Side-chain swaps in a nanobody against ZapA

The target is cell division protein ZapA from Nitrospinota.

Target sequence: MAKIQIYGKTYNIKSSSGLIETEEVANYVDLKMRELSELGSKTPTLDLAILAALNIAQELMELQKQIDAQNQDREDKIGKLLLELDNELQIIDN

Starting nanobody, numbered sequentially along the chain: DVQLVESGGGLVQPGGSLRLSCAASESISRSSPLAWYRQGPGEQRELVAVILGNVITIYADSVKGRFTISRDNAKNMVYLLMSNLRPEDTAVYYCNRGRNAPWGQGTQVTVSS

Folding the sequences together gives this model.
């Protein structure tokens, strides 16, 4: 169990060791909520949480798109290198 | 510190339109919120519009349907398109990342009847 705090509330969360500690995840959410609250509008905490979730989801989906594009670019480069190598081997045999 | 510089204000007739610009001195995270505020004569600075990332926008009730916030991260720019302007929109307009960040000089918008 990890004891975490998000926007002034404490939670006990089942967690296991992984690449990212649960406390780090909680701190990220807390930061997002506080960043939004500092814009200065009085916004109910539920609405701040929803906006933070939307902001995080958008960030995640953009990152996923960037990773997919990088993977596609890497596959294209590998394909070009393999074709170039194949062409060079044919030249040497000839 | 990121510096934010507002421009594009001016004198306009009621019902008119203006586009305000906000130039950032350096790149700001694509996901970080950016906002427009305004301060009328003798009033406190109020939040007008917020943009989160590229898509999520939030507006004060007084400007919904008339104002549009947008951003161009490649140019480090934030915009506020104001349409159907009213005398009560007269104010100095500011862009910022939050109330605790340094404020620019703002840009004056005057809607004269």
């Amino acid at each position: 169990m990890a004891k975490i705090q998000i926007y002034g509330k404490t939670y006990n969360i089942k967690s296991s060791s992984g690449l990212i500690e649960t406390e780090e995840v909680a701190n990220y959410v807390d930061l997002k909520m506080r960043e939004l609250s500092e814009l200065g509008s009085k916004t109910p905490t539920l609405d701040l949480a929803i906006l933070a979730a939307l902001n995080i989801a958008q960030e995640l989906m953009e990152l996923q798109k960037q990773i997919d594009a990088q993977n596609q670019d890497r596959e294209d480069k590998i394909g070009k290198l393999l074709l170039e190598l194949d062409n060079e081997l044919q030249i040497i045999d000839n | 510190d990121v510096q934010l510089v507002e421009s594009g204000g001016g004198l306009v007739q009621p019902g008119g339109s203006l586009r305000l610009s906000c130039a950032a001195s350096e790149s700001i995270s694509r996901s970080s919120p950016l906002a427009w505020y305004r301060q009328g004569p003798g009033e406190q600075r109020e939040l007008v519009a917020v943009i989160l990332g590229n898509v999520i926008t939030i507006y004060a009730d007084s400007v919904k349907g008339r104002f549009t916030i947008s951003r161009d991260n490649a140019k480090n720019m934030v915009y506020l398109l104001m349409s159907n302007l009213r005398p009560e929109d007269t104010a100095v307009y500011y862009c910022n990342r939050g109330r605790n960040a340094p404020w620019g000089q703002g840009t004056q918008v005057t809607v004269s009847s």

Nothing here is measured in a lab; every structure and outcome is a computed prediction.

1. Problem: The starting design is the current lead. Its S32 grazes target E35, P33 rests on target E35 and L39, and I56 lies against target L54. Would a variant with S32R, P33R and I56H bind more weakly or more strongly? Solution: More weakly, by prediction, so the swaps are dropped. The variant has no reliable modelled pose, and the blame cannot be divided among them.

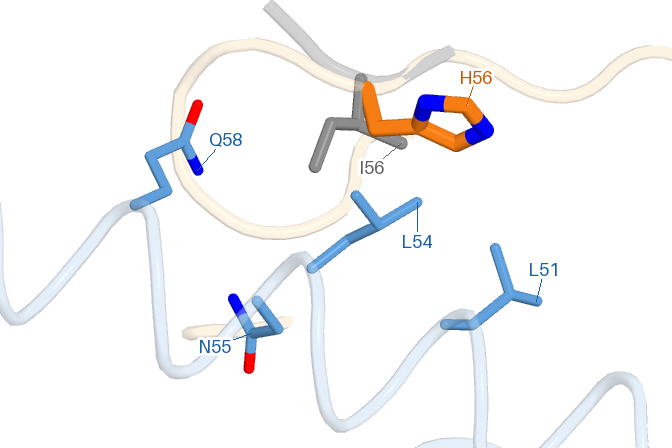
I56H overlaid on the earlier pose near target L54 and Q58, with the old side chain gray, the new one orange and target residues blue. These views use one predicted model apiece and draw its polar contacts as dashes; the text counts only contacts that most of the models share.

2. Problem: Binder S31 hydrogen-bonds to target K32 and N55 and touches E59, V50 meets target L39, and G53 skims target N55 and Q58. If the current lead acquires S31E, V50D and G53L, which way does binding move? Solution: Downward, in the prediction, and none is kept. The new contacts are uncertain, but putting a charged aspartate against a leucine is plausibly costly.

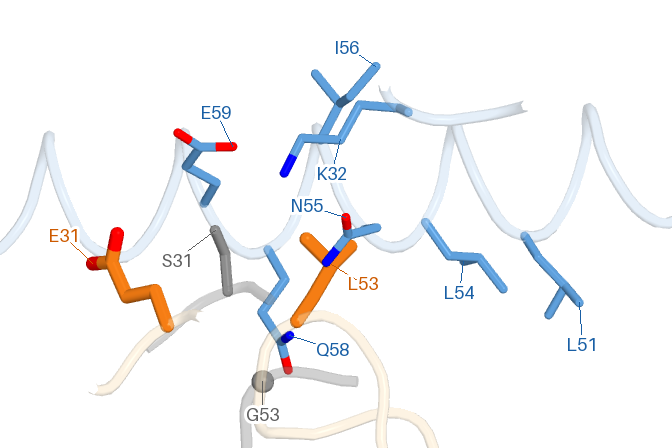
S31E and G53L laid onto the earlier pose, near target K32, N55, Q58 and E59.

3. Problem: Binder S31 bonds to target K32 and N55, I56 covers target L54, and R97 just reaches target L39. Would we regret ordering S31N, I56T and R97Q? Solution: Probably; predicted binding worsens, and the current lead stands. No clear pose emerges, though the smaller, more polar threonine may cover target L54 less well.

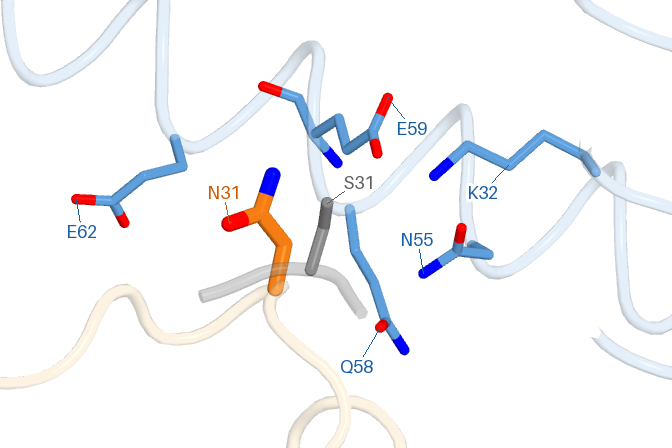
S31N with target K32, N55, Q58, E59 and E62.

4. Problem: Binder L52 leans on target L36 and has a backbone hydrogen bond with Q58, while S31 bonds to target K32 and N55. In which direction do S31N and L52K push binding? Solution: Downward, as computed, so both are discarded. The placement is unreliable, but lysine would bring charge to a greasy spot near the target's own positive K32.

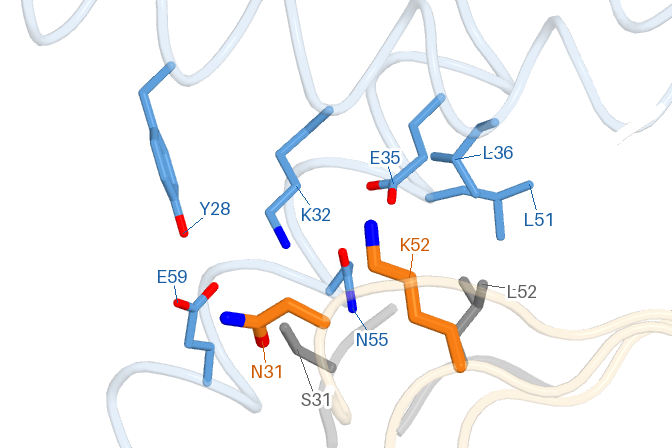
L52K and S31N on the earlier pose, beside target K32, L36, L51 and N55.

5. Problem: Binder S32 brushes target E35, and L52 contacts target L36 and Q58. Would S32P with L52K bind more weakly or more strongly? Solution: More weakly, the model says, and the current lead stays. The pose is unresolved. Two losing variants now share L52K, which casts suspicion on the lysine without isolating it.

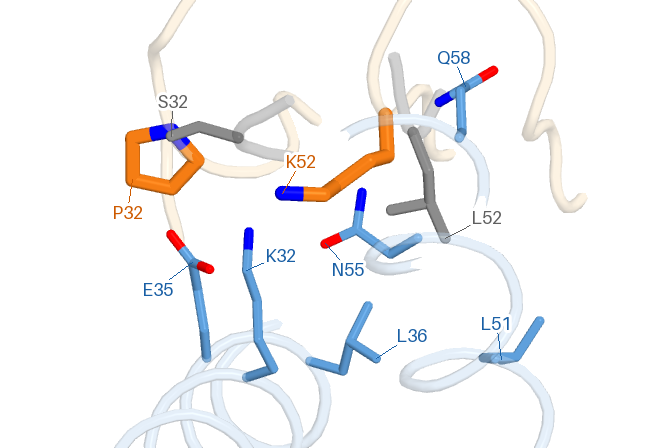
L52K and S32P superimposed on the earlier pose, with target K32, E35 and L36.

6. Problem: Binder P33 sits against target E35 and L39, and N54 lightly meets target Q58 and E62. Suppose the current lead gains P33Y and N54H: where does binding go? Solution: It is predicted to fall, so neither is adopted. With no trustworthy pose, contacts cannot explain why.

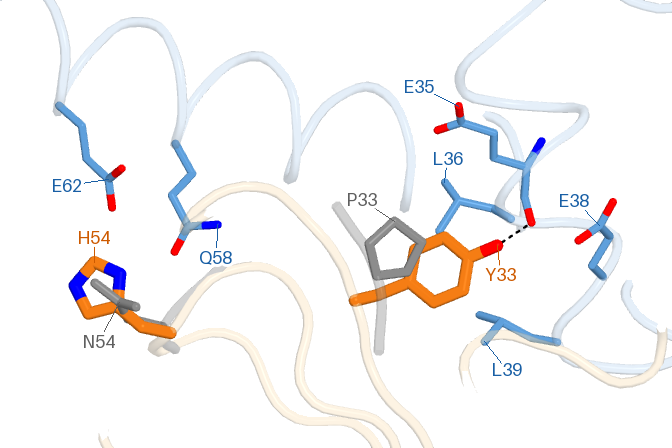
P33Y and N54H with target E35, L39, Q58 and E62.

7. Problem: Binder G53 and N54 both graze target Q58, while R99 shares a backbone-to-backbone hydrogen bond with target E38 and lies along L39 and G40. Would we regret ordering G53L, N54D and R99Y? Solution: Probably; computed binding declines, and we keep the current lead. The geometry is uncertain. Leucine may crowd a place suited to glycine, or aspartate may repel target E62.

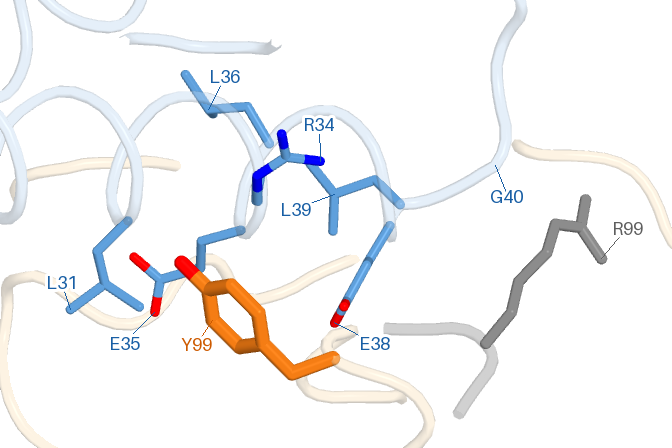
R99Y placed on the earlier pose, near target E35, E38, L39 and G40.

8. Problem: Binder P33 contacts target E35 and L39, and N54 skims target Q58 and E62. In which direction do P33W and N54H push binding? Solution: Nowhere much, by prediction, so neither is kept. W33 spreads over target E35, L36, E38 and L39 and bonds to the E35 backbone, while H54 bonds to target Q58 and E62. Binder R99 gains a salt bridge to target E35, but S31 loses its bond to target K32, so gains and losses may cancel. Why tryptophan fares better than the tyrosine of trial 6 is unclear.

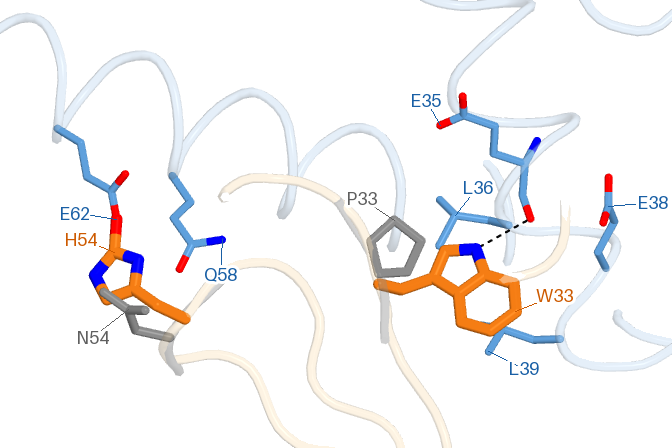
P33W and N54H among target E35, L36, E38, L39, Q58 and E62.

9. Problem: Binder G98 brushes target E38 and L39, and R99 holds the backbone of target E38 while touching L39 and G40. Would G98S with R99E bind more weakly or more strongly? Solution: More strongly, in the prediction, and this becomes the current lead. Both positions keep their contacts, and binder L47 loses its contact with target L39, so contacts do not explain the gain. The backbone bond survives the charge reversal, as it needs no side-chain atoms.

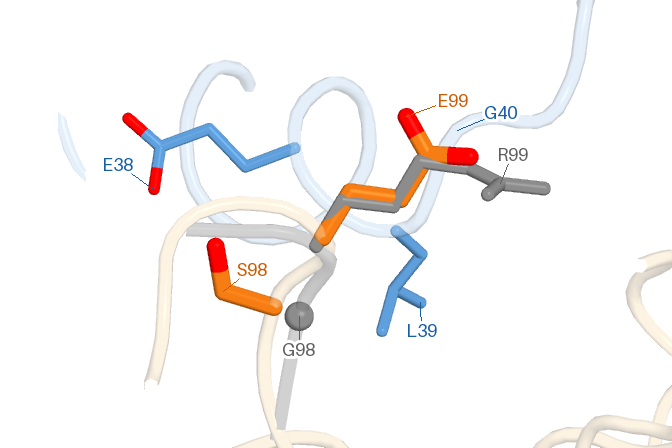
R99E and G98S beside target E38, L39 and G40.

10. Problem: Binder S31 bonds to target K32 and N55, and V55 rests against target Q58. If the current lead takes on S31T and V55I, which way does binding move? Solution: Predicted binding stays about flat, and the swaps are left behind. T31 keeps serine's bonds and adds one to target E59, while I55 and N54 gain backbone bonds with target Q58. These conservative swaps seem tolerated, but extra hydrogen bonds may merely replace bonds to water.

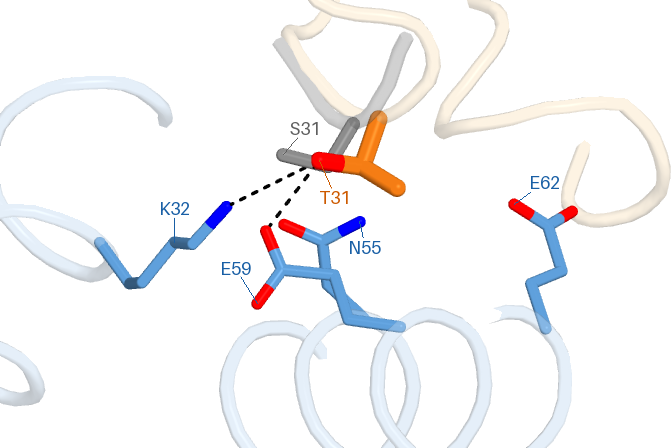
S31T with target K32, N55, E59 and E62.

11. Problem: Binder L52 touches target L36, and I56 now lies against target L54 and Q58. Would we regret ordering L52Y and I56L? Solution: Probably; modelled binding worsens, and the current lead is unchanged. No dependable pose shows which swap is responsible. Tyrosine adds bulk, and leucine branches differently from isoleucine, so either could alter the fit in this pairing.

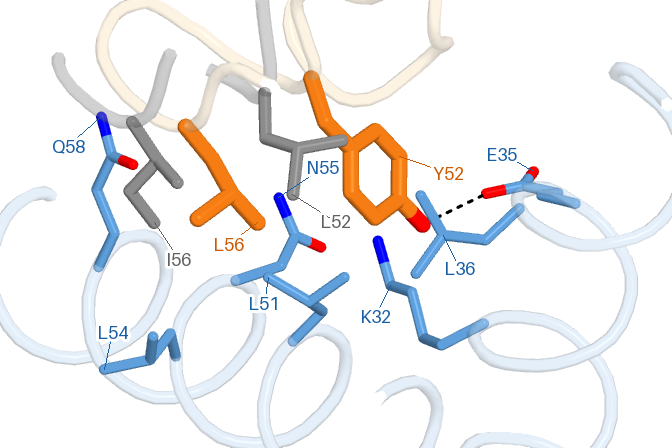
L52Y and I56L near target L36, L51, L54 and Q58.

12. Problem: Binder S31 bonds to target K32 and N55, G53 grazes target N55 and Q58, and I56 covers target L54 and Q58. Where do S31G, G53S and I56T push binding? Solution: Downward, as computed, and none carries forward. The pose is in doubt, but losing the hydroxyl at 31, filling the space at 53 and shrinking the nonpolar surface at 56 could each contribute.

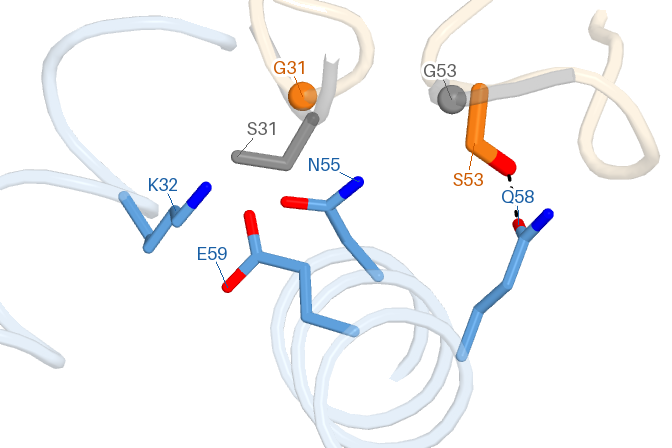
S31G and G53S with target K32, N55, Q58 and E59.

13. Problem: Binder L52 leans on target L36, N54 skims target Q58 and E62, and I58 meets target L51. Would L52A, N54D and I58L make binding weaker or stronger? Solution: Weaker, by prediction, so they are dropped. L58 still meets target L51, but A52 hardly reaches target L36. D54 bonds to target Q58 yet sits near the like charge of target E62. Lost packing and repulsion are the likely costs.

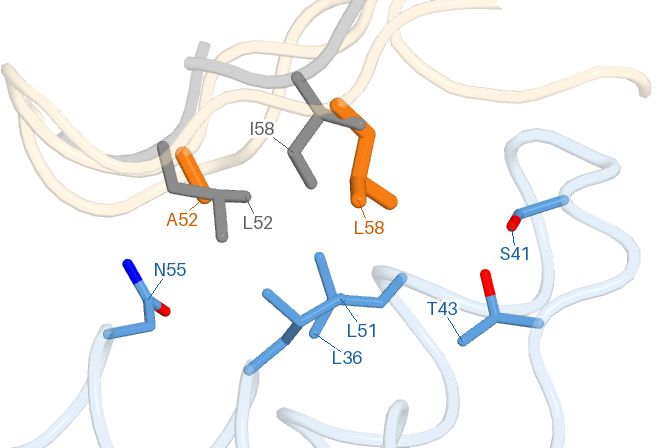
L52A and I58L beside target L36, S41, L51 and N55.

14. Problem: Binder V50 rests on target L39, and S98 lightly touches target E38 and L39. Imagine the current lead with V50I and S98Y: where does binding move? Solution: Sharply downward, in the prediction, and both are rejected. Each adds bulk, but without a credible pose the cause remains unknown.

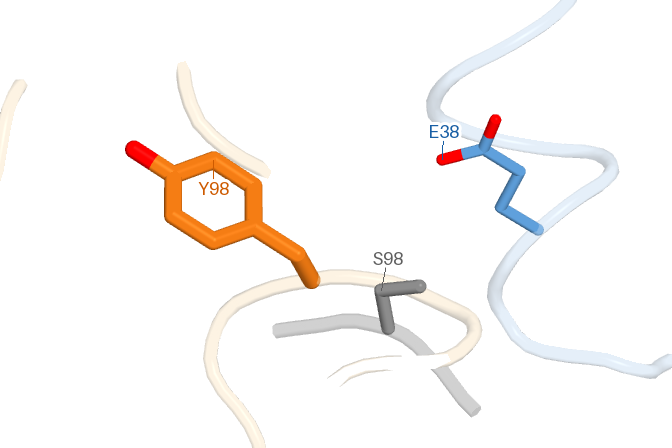
S98Y laid onto the earlier pose, next to target E38.

15. Problem: Binder N54 brushes target Q58 and E62, V55 contacts target Q58, and S98 grazes target E38 and L39. Would we regret ordering N54K, V55M and S98R? Solution: Not really; expected binding is about the same, and the current lead stays. K54 remains peripheral, M55 makes a backbone bond with target Q58, and R98 settles against target E38. These positions probably have room for long, flexible side chains.

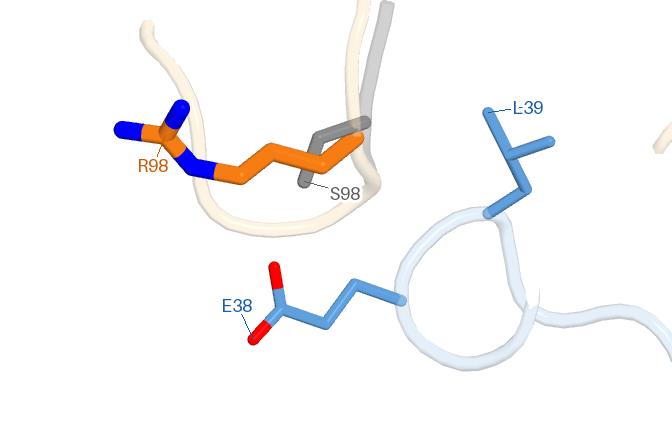
S98R with target E38 and L39.

16. Problem: Binder G53 skims target N55 and Q58, I56 lies on target L54 and Q58, and S98 just reaches target E38 and L39. In which direction do G53L, I56P and S98R push binding? Solution: Far downward, as modelled, so none is kept. The variant cannot be placed reliably. Since S98R is tolerated in trial 15, the likelier causes are crowding at 53 and the proline, which restricts the backbone.

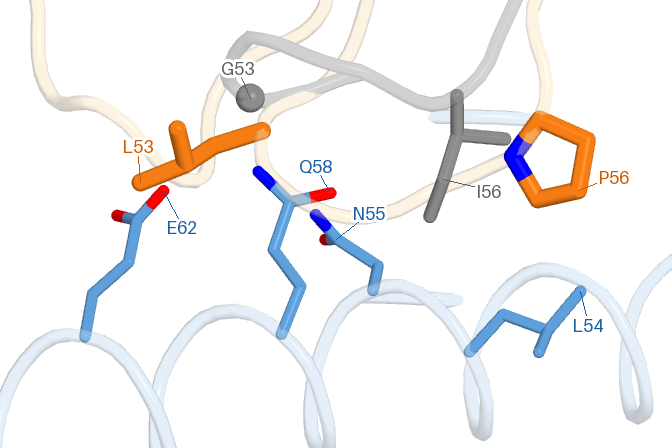
I56P and G53L on the earlier pose, near target L54, N55, Q58 and E62.

17. Problem: Binder S31 bonds to target K32 and N55, S32 brushes target E35, and L52 touches target L36. Would S31T, S32H and L52Y make binding weaker or stronger? Solution: Stronger, by prediction, and all three join the current lead. T31 preserves serine's contacts, and H32 presses against target E35. Y52 bonds to the backbone of target K32 and nestles among L36, L51, A52 and N55. Binder A35 also gains contact with target L39, and I56 with target N55. A ring tipped with a hydroxyl seems to suit this largely nonpolar patch. Yet L52Y is also in the losing variant of trial 11, so its companions evidently matter.

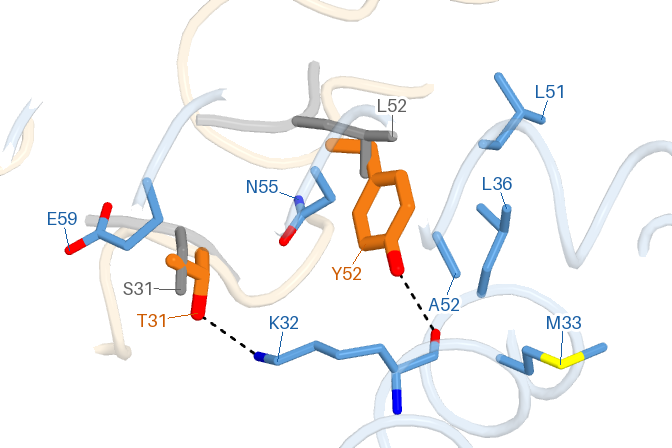
L52Y and S31T among target K32, L36, L51, A52, N55 and E59.

18. Problem: Binder P33 rests on target E35 and L39, G53 grazes target N55, and I58 now only brushes target L51. If the current lead acquires P33H, G53Q and I58S, which way does binding move? Solution: Steeply downward, as computed, and the swaps are discarded. No firm pose is available. Every variant replacing G53 has lost ground, suggesting a need for glycine's size or flexibility, though it never changes alone.

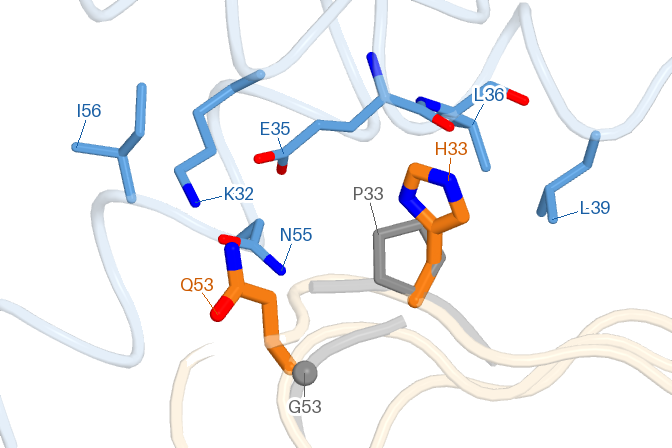
P33H and G53Q overlaid on the earlier pose, with target E35, L39 and N55.

19. Problem: Binder V50 contacts target L39, N54 skims target Q58 and E62, and I58 scarcely meets target L51. Would we regret ordering V50Y, N54S and I58A? Solution: No; predicted binding improves, and this becomes the current lead. Y50 spans target L36 and L39, S54 stays marginal, and A58 makes no lasting contact. Broader coverage of the leucines is a plausible reason, although the three swaps are not tested separately.

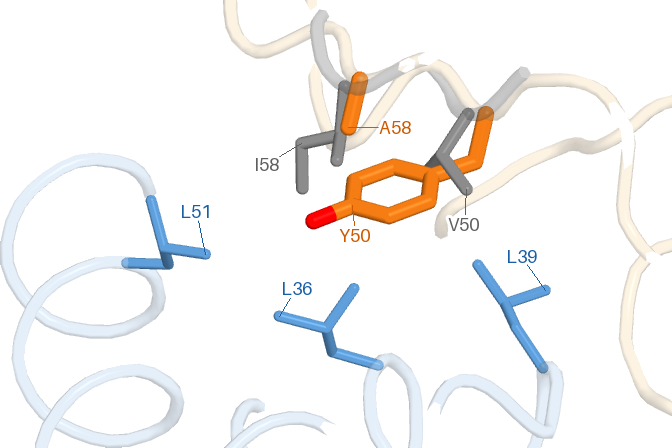
V50Y and I58A beside target L36, L39 and L51.

The best design overall is that of trial 19, carrying S31T, S32H, V50Y, L52Y, N54S, I58A, G98S and R99E. It is predicted to bind far better than the start, with moderate confidence in the modelled interface.

Final sequence: DVQLVESGGGLVQPGGSLRLSCAASESISRTHPLAWYRQGPGEQRELVAYIYGSVITAYADSVKGRFTISRDNAKNMVYLLMSNLRPEDTAVYYCNRSENAPWGQGTQVTVSS

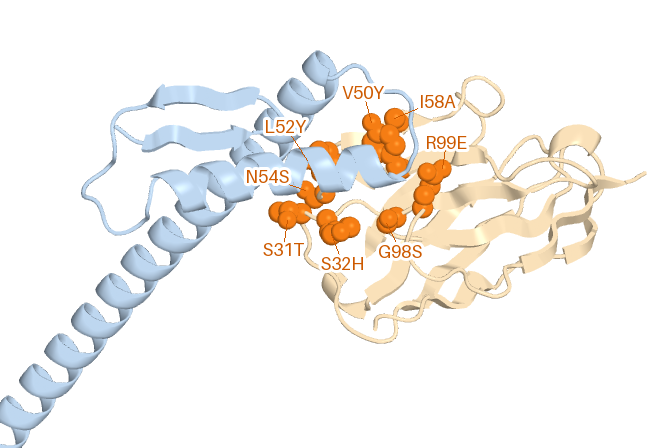
The whole final complex, with the target pale blue, the binder pale orange and side chains that differ from the start as orange spheres.

What, then, does ZapA want from a binder? The predictions favor nonpolar cover for its helical leucines: binder Y50 over target L36 and L39, Y52 against target L36 and L51, P33 and A35 on target L39, and I56 on target L54.

Around that core they favor well-placed polar contacts. A small hydroxyl-bearing residue at binder position 31 bonds to target K32, H32 lies against target E35, and R30 forms a salt bridge with target E59. Binder Y37 and Y52 bond to the target backbone at L39 and K32, respectively, and E99 pairs its own backbone with that of target E38. Binder positions 54, 55 and 98 appear to accept some variety.

The predictions disfavor variants with charge at binder positions 50 or 52, alanine at 52, anything tried other than serine or threonine at 31, or any tried replacement of G53 or I56. Position 33 is also risky, with only the tryptophan variant holding level. Because every trial combines swaps, these preferences are inferences from combinations, and a side chain may fare differently with different neighbors.